Target, a DUF5615 domain-containing protein from Halobacteriales: MRIIVDENVSDAVVNAVRAAGHELELVRDAYGTGTDDTEIESRAGEDARAVLTHDDDFLGLDAPHAPVLFMPDDSPSVARVASAINRMEDNGIDLTDGEFFVPDGWA

Starting design, a 92-residue minibinder: SLSKKEAKEIVERIAREKAREKLGPAKVEVSVPKAKDIGEDEVYIIVKIRHKRKKSGVEKTLTFRVIVKKSASVSDIESVINDIISLYARAQ

Predicted complex (target, then binder):
């Protein structure tokens, strides 16, 4: 999966998701430090990338928009985040204009 | 302990109830795909909710996944789904 990562996502998460075989680029490296949410979403959509973020402002978007991978937990299990994204890809989940929670819910 | 069918039915019922309560009229689809790295005592369930955003009326799609232990109670399952849908609904 090709992913643009919001600045608030920890290095531990970024490293684990990248190590799982996903293509991650940080907002600051791809778009520049201080890029606002609207520009991040727009540029990610043009680049066919999902946005990985803790910012719930990305849940309020109207279609069309880039796919959103929302992380509600500030300190998630790093392994569970990586495995959740792998399972989404393995199951061919259609990401188009979608909003997704990461990691999986556990009951 | 829950079967795959029972877990799917419970998740589907709860998701339909919470989606209508928090998001209004919604179309809920639930599937149980084959998945790697899921234990024999676990069920991997995908929930897709299509609804209209209250502020704009524009169609939106929420997709989430739940891994349900076959030993889970209905209240454990309800708590997880309620937390996800409630948090998402507050952003709408």
């Amino acid at each position: 999966m090709r992913i643009i990562v919001d600045e608030n996502v920890s290095d531990a998460v970024v490293n684990a998701v990248r190590a799982a075989g996903h293509e991650l680029e940080l907002v600051r490296d791809a778009y520049g430090t201080g890029t606002d949410d609207t520009e991040i979403e727009s540029r990610a959509g043009e680049d066919a990338r999902a946005v990985l973020t803790h910012d719930d402002d990305f849940l309020g978007l109207d279609a069309p928009h880039a796919p959103v991978l929302f992380m509600p937990d500030d300190s998630p299990s790093v392994a569970r985040v990586a495995s959740a994204i792998n399972r989404m890809e393995d199951n061919g989940i259609d990401l188009t204009d979608g909003e997704f929670f990461v990691p999986d819910g556990w009951a | 302990s829950l079967s795959k069918k029972e877990a799917k039915e419970i998740v589907e019922r709860i998701a339909r109830e919470k989606a209508r309560e928090k998001l209004g009229p919604a179309k809920v689809e639930v599937s149980v795909p084959k998945a790697k790295d899921i234990g024999e005592d676990e069920v991997y369930i995908i929930v897709k909710i299509r609804h209209k955003r209250k502020k704009s009326g524009v169609e939106k799609t929420l997709t989430f996944r739940v891994i349900v232990k076959k030993s889970a109670s209905v209240s454990d399952i309800e708590s997880v789904i309620n937390d996800i849908i409630s948090l998402y609904a507050r952003a709408q």

The site centres on the target's final stretch, Glu99 to Ala107, which pairs backbone to backbone with the binder's third strand. Around it lie target Leu59 to Asp62, a patch near Phe70, and a helix and loop bearing Arg87, Met88, Asn91 and Ile93. All structures and outcomes here are computed predictions, and none comes from an experiment. Each round makes substitutions in the current lead, the best binder so far.

Q: Round 1 makes R65N and L87M. Binder Arg65, on the third strand, touches target Met88, hydrogen-bonds to the Phe101 backbone and forms a salt bridge with Asp104. Binder Leu87, on the second helix, rests against target Phe70 and Phe101. How does the variant compare with the starting design?

A: It is predicted to bind better and becomes the current lead. Asn65 gives up the salt bridge but still touches target Asp104, while Met87 also reaches target Pro72. A shorter strand residue or a flexible methionine may fit better, though their effects cannot be separated.

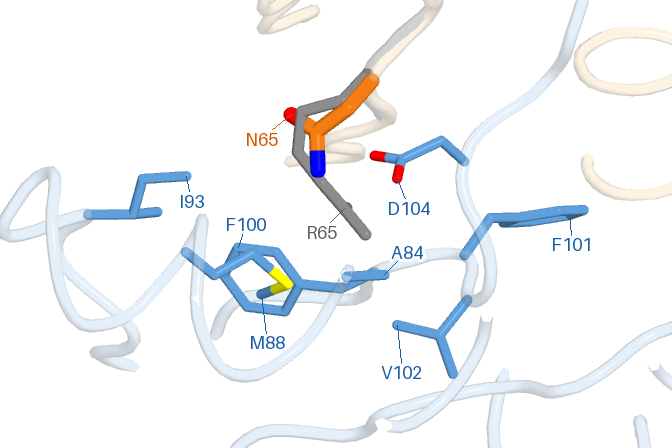
R65N near target Met88, Phe101 and Asp104, with the old side chain gray, the new one orange and target residues blue. Dashes in these pictures mark polar contacts in a single prediction; the text follows the consensus of the predictions, so the two can differ.

Q: Round 2 tries I67T and K69I on the third strand. Ile67 lies against target Asp104 and Trp106, and Lys69 pairs with the backbone of target Ala107. Would I regret ordering this?

A: Probably; predicted binding gets far worse. Thr67 hydrogen-bonds to target Arg87 and Asp104, and Ile69 meets target Trp106. The new polar bonds may be poor compensation for isoleucine's hydrophobic bulk at position 67.

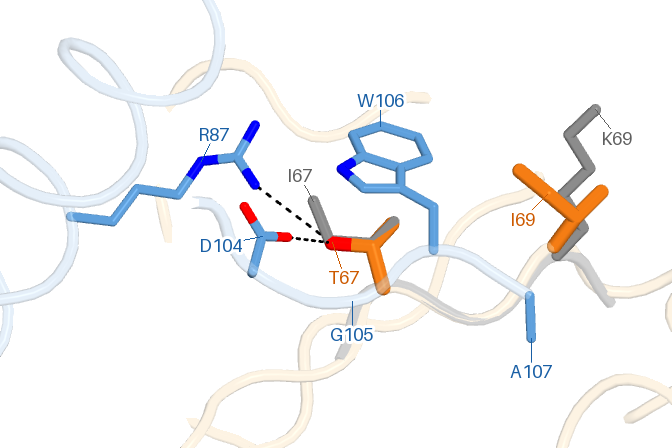
I67T and K69I beside target Arg87, Asp104, Trp106 and Ala107.

Q: Round 3 brings R53Y and A72G. Arg53, on the second strand, bonds to the backbone of target Gly60 and pairs with Asp62, while binder loop residue Ala72 grazes target Ala107. Do these reduce affinity?

A: Yes, predicted affinity falls sharply. Neither new residue holds a steady contact, and binder Ser56 loses its bond to target Asp62. Removing the positive charge beside that aspartate is the likely cause.

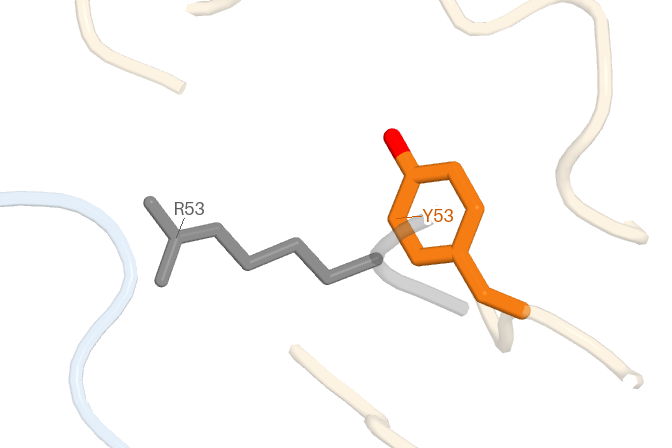
R53Y, with the old binder laid onto the new pose and no target residue close enough to draw.

Q: Round 4 makes P33M and M87A. Loop residue Pro33 touches target Asn91, and Met87 covers target Phe70, Pro72 and Phe101. Does this variant lose affinity?

A: Yes, the prediction is a loss. Met33 still meets target Asn91, but Ala87 reaches only target Phe101. Alanine is probably too small to cover this hydrophobic patch.

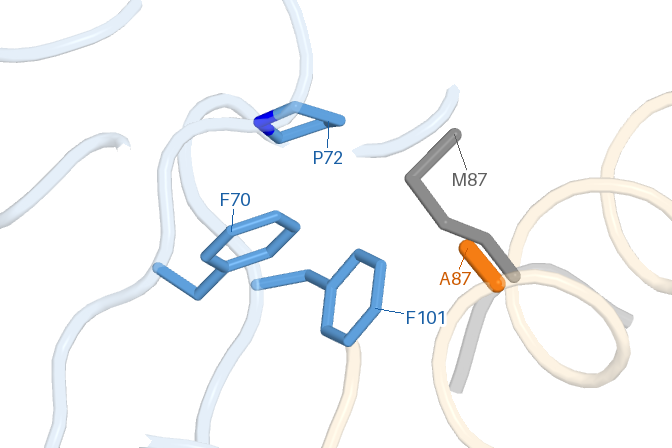
M87A facing target Phe70, Pro72 and Phe101.

Q: Round 5 tries I46L and V68E. Ile46, on the second strand, sits against target Ile93, and Val68, on the third, just brushes target Ala107. Would switching to this variant improve our hit?

A: No, it is a large predicted setback. Both positions keep their contacts, so these do not explain the result. Glutamate may be poorly accommodated in the binder's own fold.

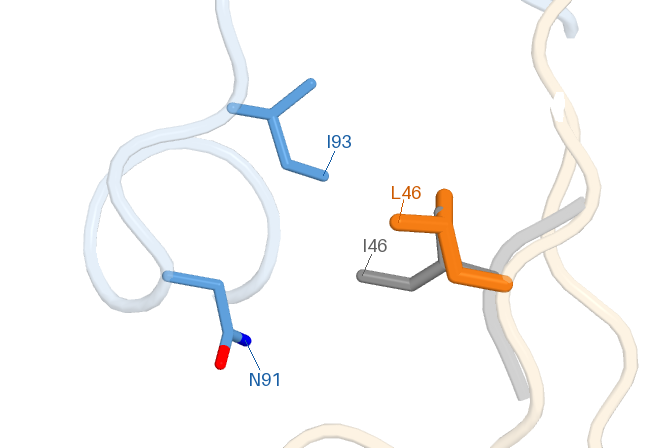
I46L beside target Asn91 and Ile93.

Q: Round 6 brings N65T and V68A. Asn65 touches target Asp104, and Val68 has only its faint contact with target Ala107. Tighter, looser or the same?

A: Tighter, by prediction, and this becomes the current lead, carrying Thr65, Ala68 and Met87. Thr65 hydrogen-bonds to target Asp104 and touches Met88, while binder Ala68 stays marginal. Threonine favors strands and offers both a hydroxyl and a methyl, which plausibly suits this mixed surface, although V68A may contribute.

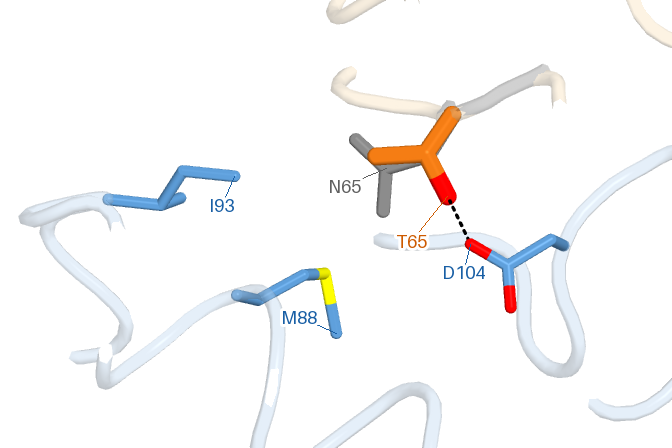
N65T among target Met88, Ile93 and Asp104.

Q: Round 7 makes R53K and S56T. Arg53 engages target Gly60 and Asp62, and binder loop residue Ser56 hydrogen-bonds to the same aspartate. How does the variant compare with the current lead?

A: It is predicted to bind comparably, so the lead stays. Lys53 preserves the backbone bond and salt bridge, while Thr56 loses its hydrogen bond. Positive charge at 53 seems to matter more than the bond from 56.

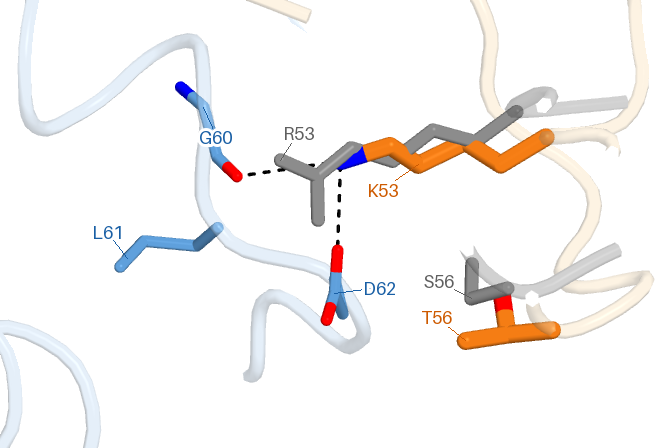
R53K and S56T near target Gly60, Leu61 and Asp62.

Q: Round 8 tries Y44L and R53K. Tyr44, on the second strand, leans on target Arg87 and Asn91, and binder Arg53 holds target Gly60 and Asp62. Is this an order I would regret?

A: Probably; modelled binding is far worse. Lys53 again keeps its bonds, but Leu44 only skims target Asn91, and binder Ile38 leaves target Arg87. Since lysine is tolerated in round 7, losing the tyrosine is the likelier cause.

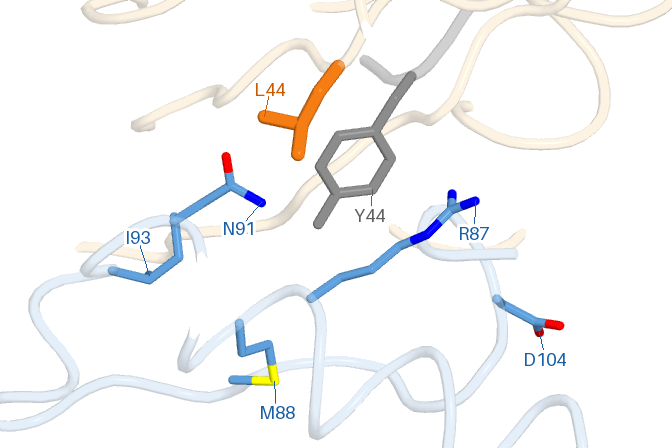
Y44L near target Arg87, Met88 and Asn91.

Q: Round 9 brings T65N and I84M. The Thr65 side chain contacts target Met88 and Asp104, and binder Ile84, on the second helix, meets target Phe101. Do these reduce affinity?

A: Yes, computed affinity decreases. Asn65 keeps only its backbone pairing with target Gly105, which binder Met84 now touches too. This fits the preference for threonine suggested by round 6, though I84M may share the blame.

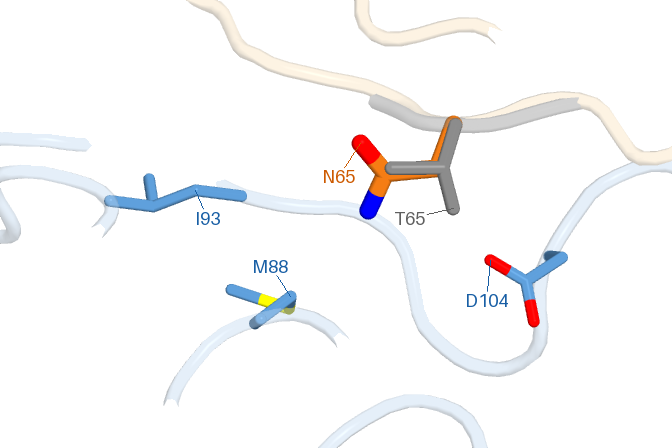
T65N beside target Met88, Ile93 and Asp104.

Q: Round 10 makes Y44F and K60I. Tyr44 touches target Arg87 and Asn91. Binder Lys60, on the third strand, bonds to the backbone of target Leu59 and Leu61 and forms a salt bridge with Glu99. Does this variant lose affinity?

A: Yes, it is predicted to. Phe44 keeps the tyrosine's contacts, whereas Ile60 merely rests on target Glu99. Binder Arg53 takes over the lysine's partners but drops its bond to target Gly60. The loss more likely comes from position 60.

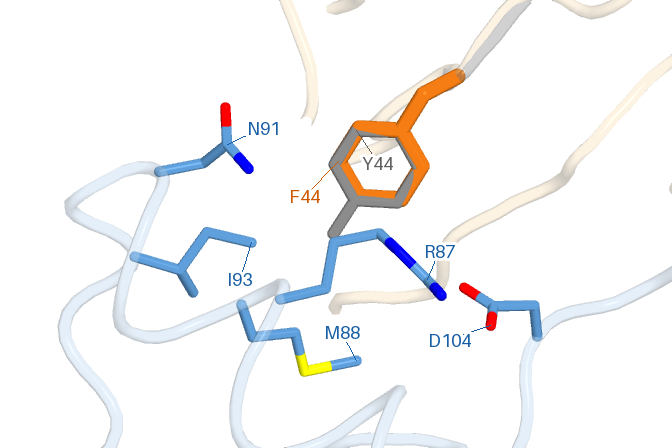
Y44F near target Arg87 and Asn91.

Q: Round 11 tries Y44L and V58K. Tyr44 lies along target Arg87 and Asn91, and binder Val58, on the third strand, touches target Asp62. Would this swap improve our hit?

A: No, the prediction is a major setback. Lys58 gains a salt bridge with target Asp62, but Leu44 meets target Asn91 and Ile93 without reaching Arg87. As in round 8, binder Thr63 loses its backbone bond to target Phe101, suggesting that leucine at 44 unsettles the strand pairing.

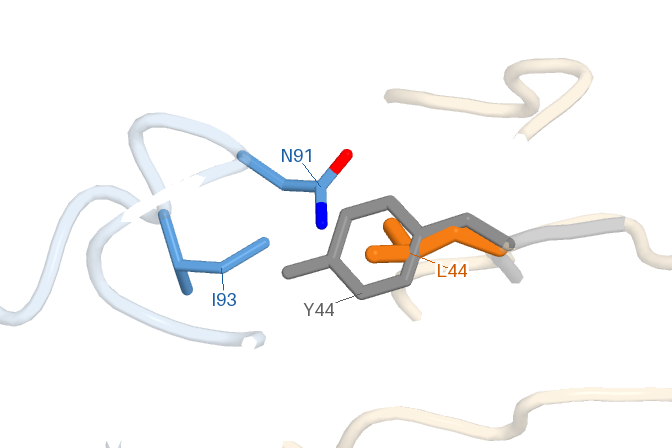
Y44L beside target Asn91 and Ile93, with the old binder laid onto the new pose.

Q: Round 12 brings T61V and I67Y on the third strand. Thr61 pairs with the backbone of target Glu99, and Ile67 nestles against target Asp104 and Trp106. What is the verdict on binding?

A: Looser, as modelled. Backbone pairing survives at both positions, and Tyr67 reaches target Arg87 while binder Ile38 loses it. The larger ring may crowd this corner.

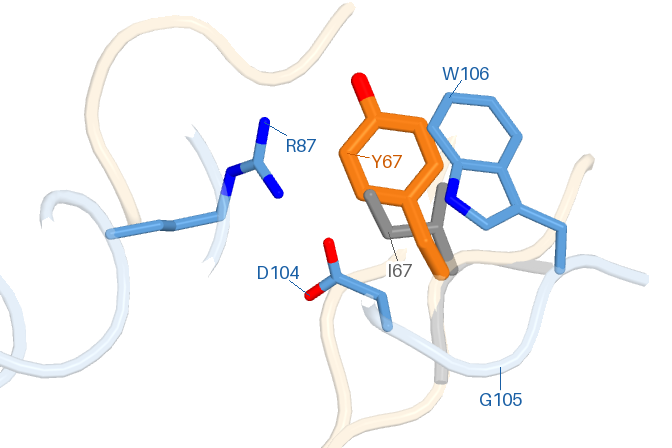
I67Y among target Arg87, Asp104 and Trp106.

Q: Round 13 makes K69R and A91S. Lys69 pairs through its backbone with target Ala107, and Ala91, on the second helix, touches target Leu59. How does binding compare with the current lead's?

A: It is expected to be comparable, and the lead is unchanged. Arg69 keeps the pairing, and Ser91 adds a hydrogen bond to the backbone of target Asp56. That bond may only replace one made with water.

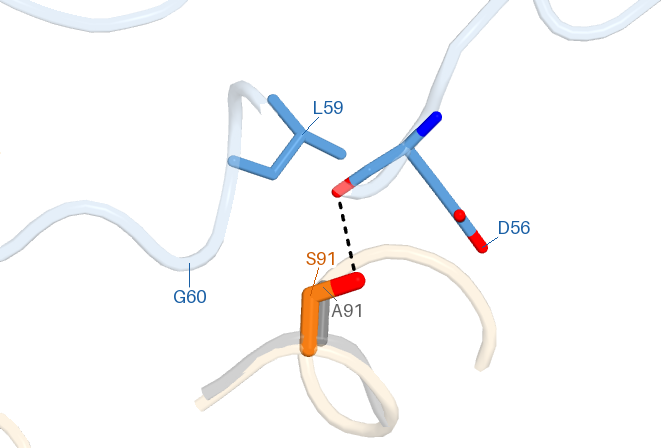
A91S near target Asp56, Leu59 and Gly60.

Q: Round 14 tries Y44M and I84M. Tyr44 contacts target Arg87 and Asn91, and binder Ile84 contacts target Phe101. Would I regret ordering it?

A: Probably; predicted binding worsens. Met44 retains the tyrosine's partners and Met84 adds target Gly105, but binder Thr63 again loses its bond to target Phe101. A rigid ring at 44 may support the interface better, though I84M also accompanies the decline in round 9.

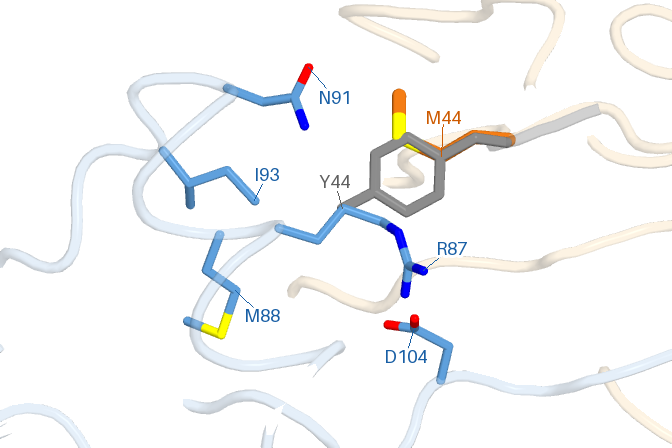
Y44M beside target Arg87, Met88 and Asn91.

Q: Round 15 brings P33A and V80I. Pro33 now scarcely reaches target Asn91, and Val80, on the second helix, fits against target Gly105 and Ala107. Do these reduce affinity?

A: Yes, modelled affinity drops. Ala33 has no stable contact and Ile80 adds target Trp106, while binder Thr65 leaves target Met88 and binder Met87 leaves target Phe101. Extra bulk at 80 may nudge the helix out of place.

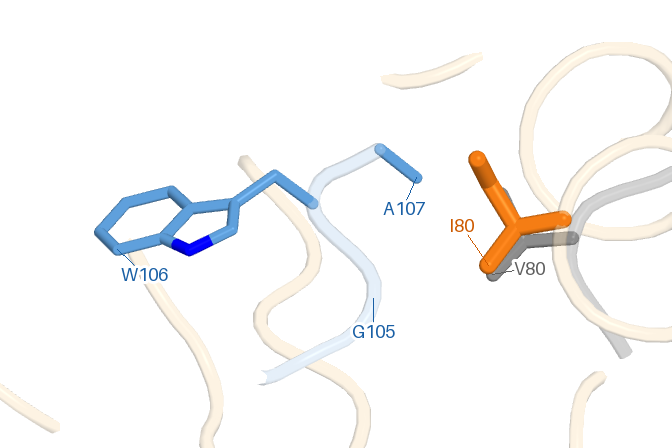
V80I against target Gly105, Trp106 and Ala107.

Q: Round 16 makes K34L and T61S. Loop residue Lys34 grazes target Asn91, and Thr61 pairs with the backbone of target Glu99. Does this variant lose affinity?

A: No, predicted affinity is preserved, and the lead stays. Leu34 remains peripheral and Ser61 keeps the backbone bond, so neither side chain seems to contribute much.

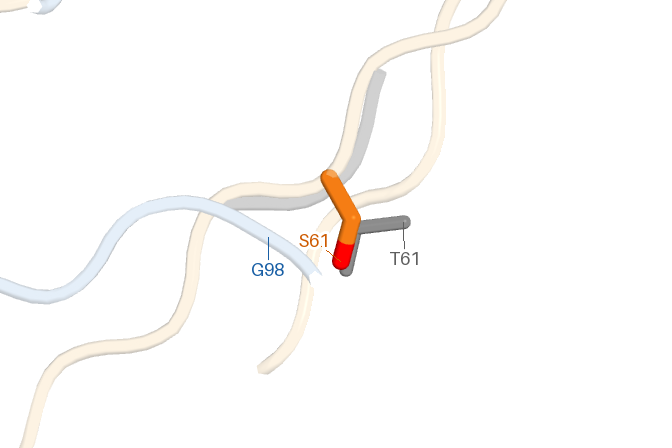
T61S near target Gly98.

Q: Round 17 tries I38Q and V80M. Loop residue Ile38 rests on target Arg87, and Val80 on target Gly105 and Ala107. Would adopting this variant improve our hit?

A: No, it is a predicted setback. Gln38 makes no lasting contact, and Met80 loses target Ala107. Either a polar residue at 38 or an oversized one at 80 could be responsible.

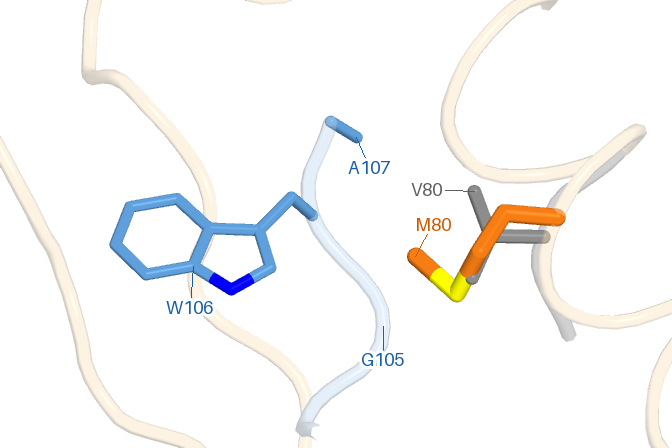
V80M beside target Gly105, Trp106 and Ala107.

Q: Round 18 brings T63Y and T65K on the third strand. The Thr63 side chain touches target Ile93 and Phe100, and that of binder Thr65 engages target Met88 and Asp104. Tighter, looser or the same?

A: Looser, in the prediction. Tyr63 keeps the same partners, and Lys65 recovers the original arginine's contacts, including the salt bridge with target Asp104. Contacts alone do not explain the decline, but larger side chains may fit poorly here.

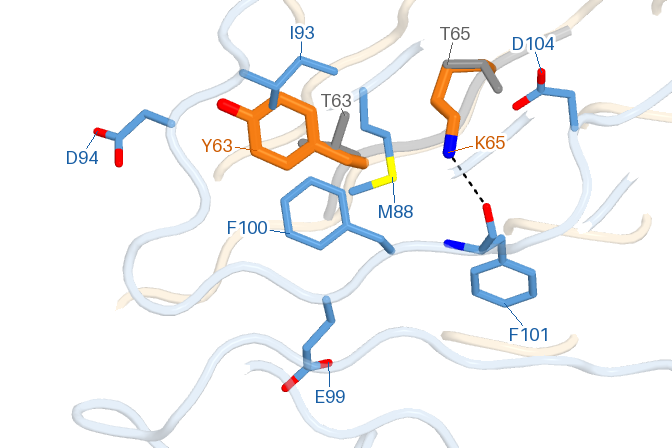
T63Y and T65K among target Met88, Ile93, Phe100 and Asp104.

Q: Round 19 makes R53D and A68P. Arg53 bonds to target Gly60 and Asp62, and binder Ala68 lightly brushes target Ala107. How does the variant compare with the current lead?

A: It is predicted to bind worse. Asp53 puts a negative charge beside target Asp62, which loses contact with binder Ser56 and Val58. Repulsion is a likely cause, and Pro68, though still marginal to the interface, may strain its strand.

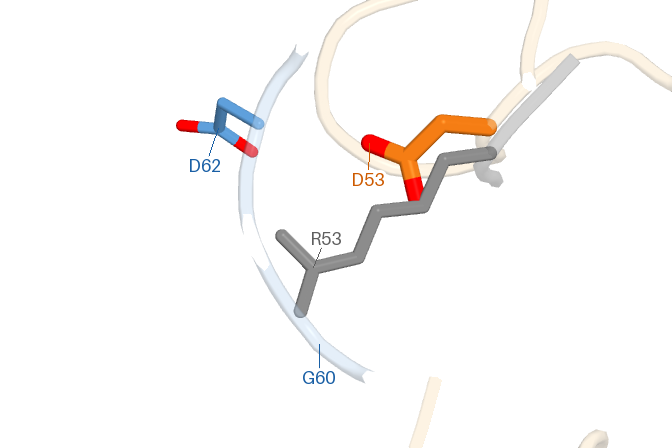
R53D near target Gly60 and Asp62.

The best design overall is the lead from round 6: SLSKKEAKEIVERIAREKAREKLGPAKVEVSVPKAKDIGEDEVYIIVKIRHKRKKSGVEKTLTFTVIAKKSASVSDIESVINDIISMYARAQ

It differs from the start by R65T, V68A and L87M, and is predicted to bind far better, with a confidently modelled interface.

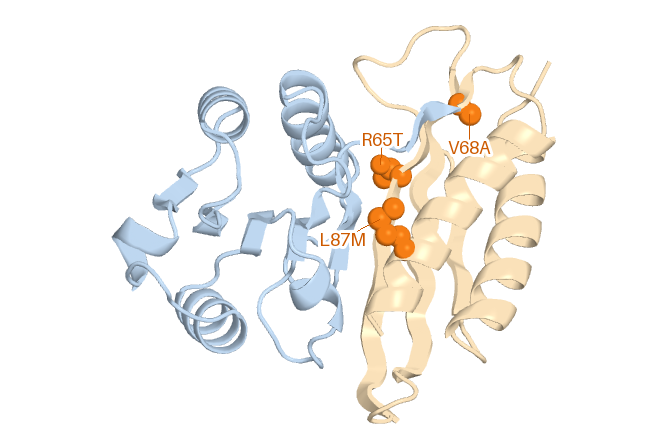
The final complex, with the target pale blue, the binder pale orange and side chains that differ from the start as orange spheres.

Against this target, the predictions favor a binder strand whose positions 61, 63, 65, 67 and 69 pair with the target backbone at Glu99, Phe101, Gly105 and Ala107. Because substitutions come in pairs, individual side-chain preferences are inferences. Compact, branched residues fare best in the middle of that strand: threonine at 63 and 65, and isoleucine at 67 against target Trp106.

On one flank, the predictions favor positive charge, with arginine or lysine at binder 53 facing target Asp62 and lysine at 60 facing target Glu99. On the other, they favor an aromatic ring at binder 44 and isoleucine at 38, both against target Arg87. On the binder's helix, they favor valine at 80, isoleucine at 84, and methionine at 87 to span target Phe70, Pro72 and Phe101.

They disfavor tyrosine or aspartate at binder 53, leucine at 44, threonine or tyrosine at 67, glutamate or proline at 68, alanine at 87, and added bulk at 65 or 80. A new hydrogen bond or salt bridge does not by itself promise better predicted binding, especially when existing packing is lost.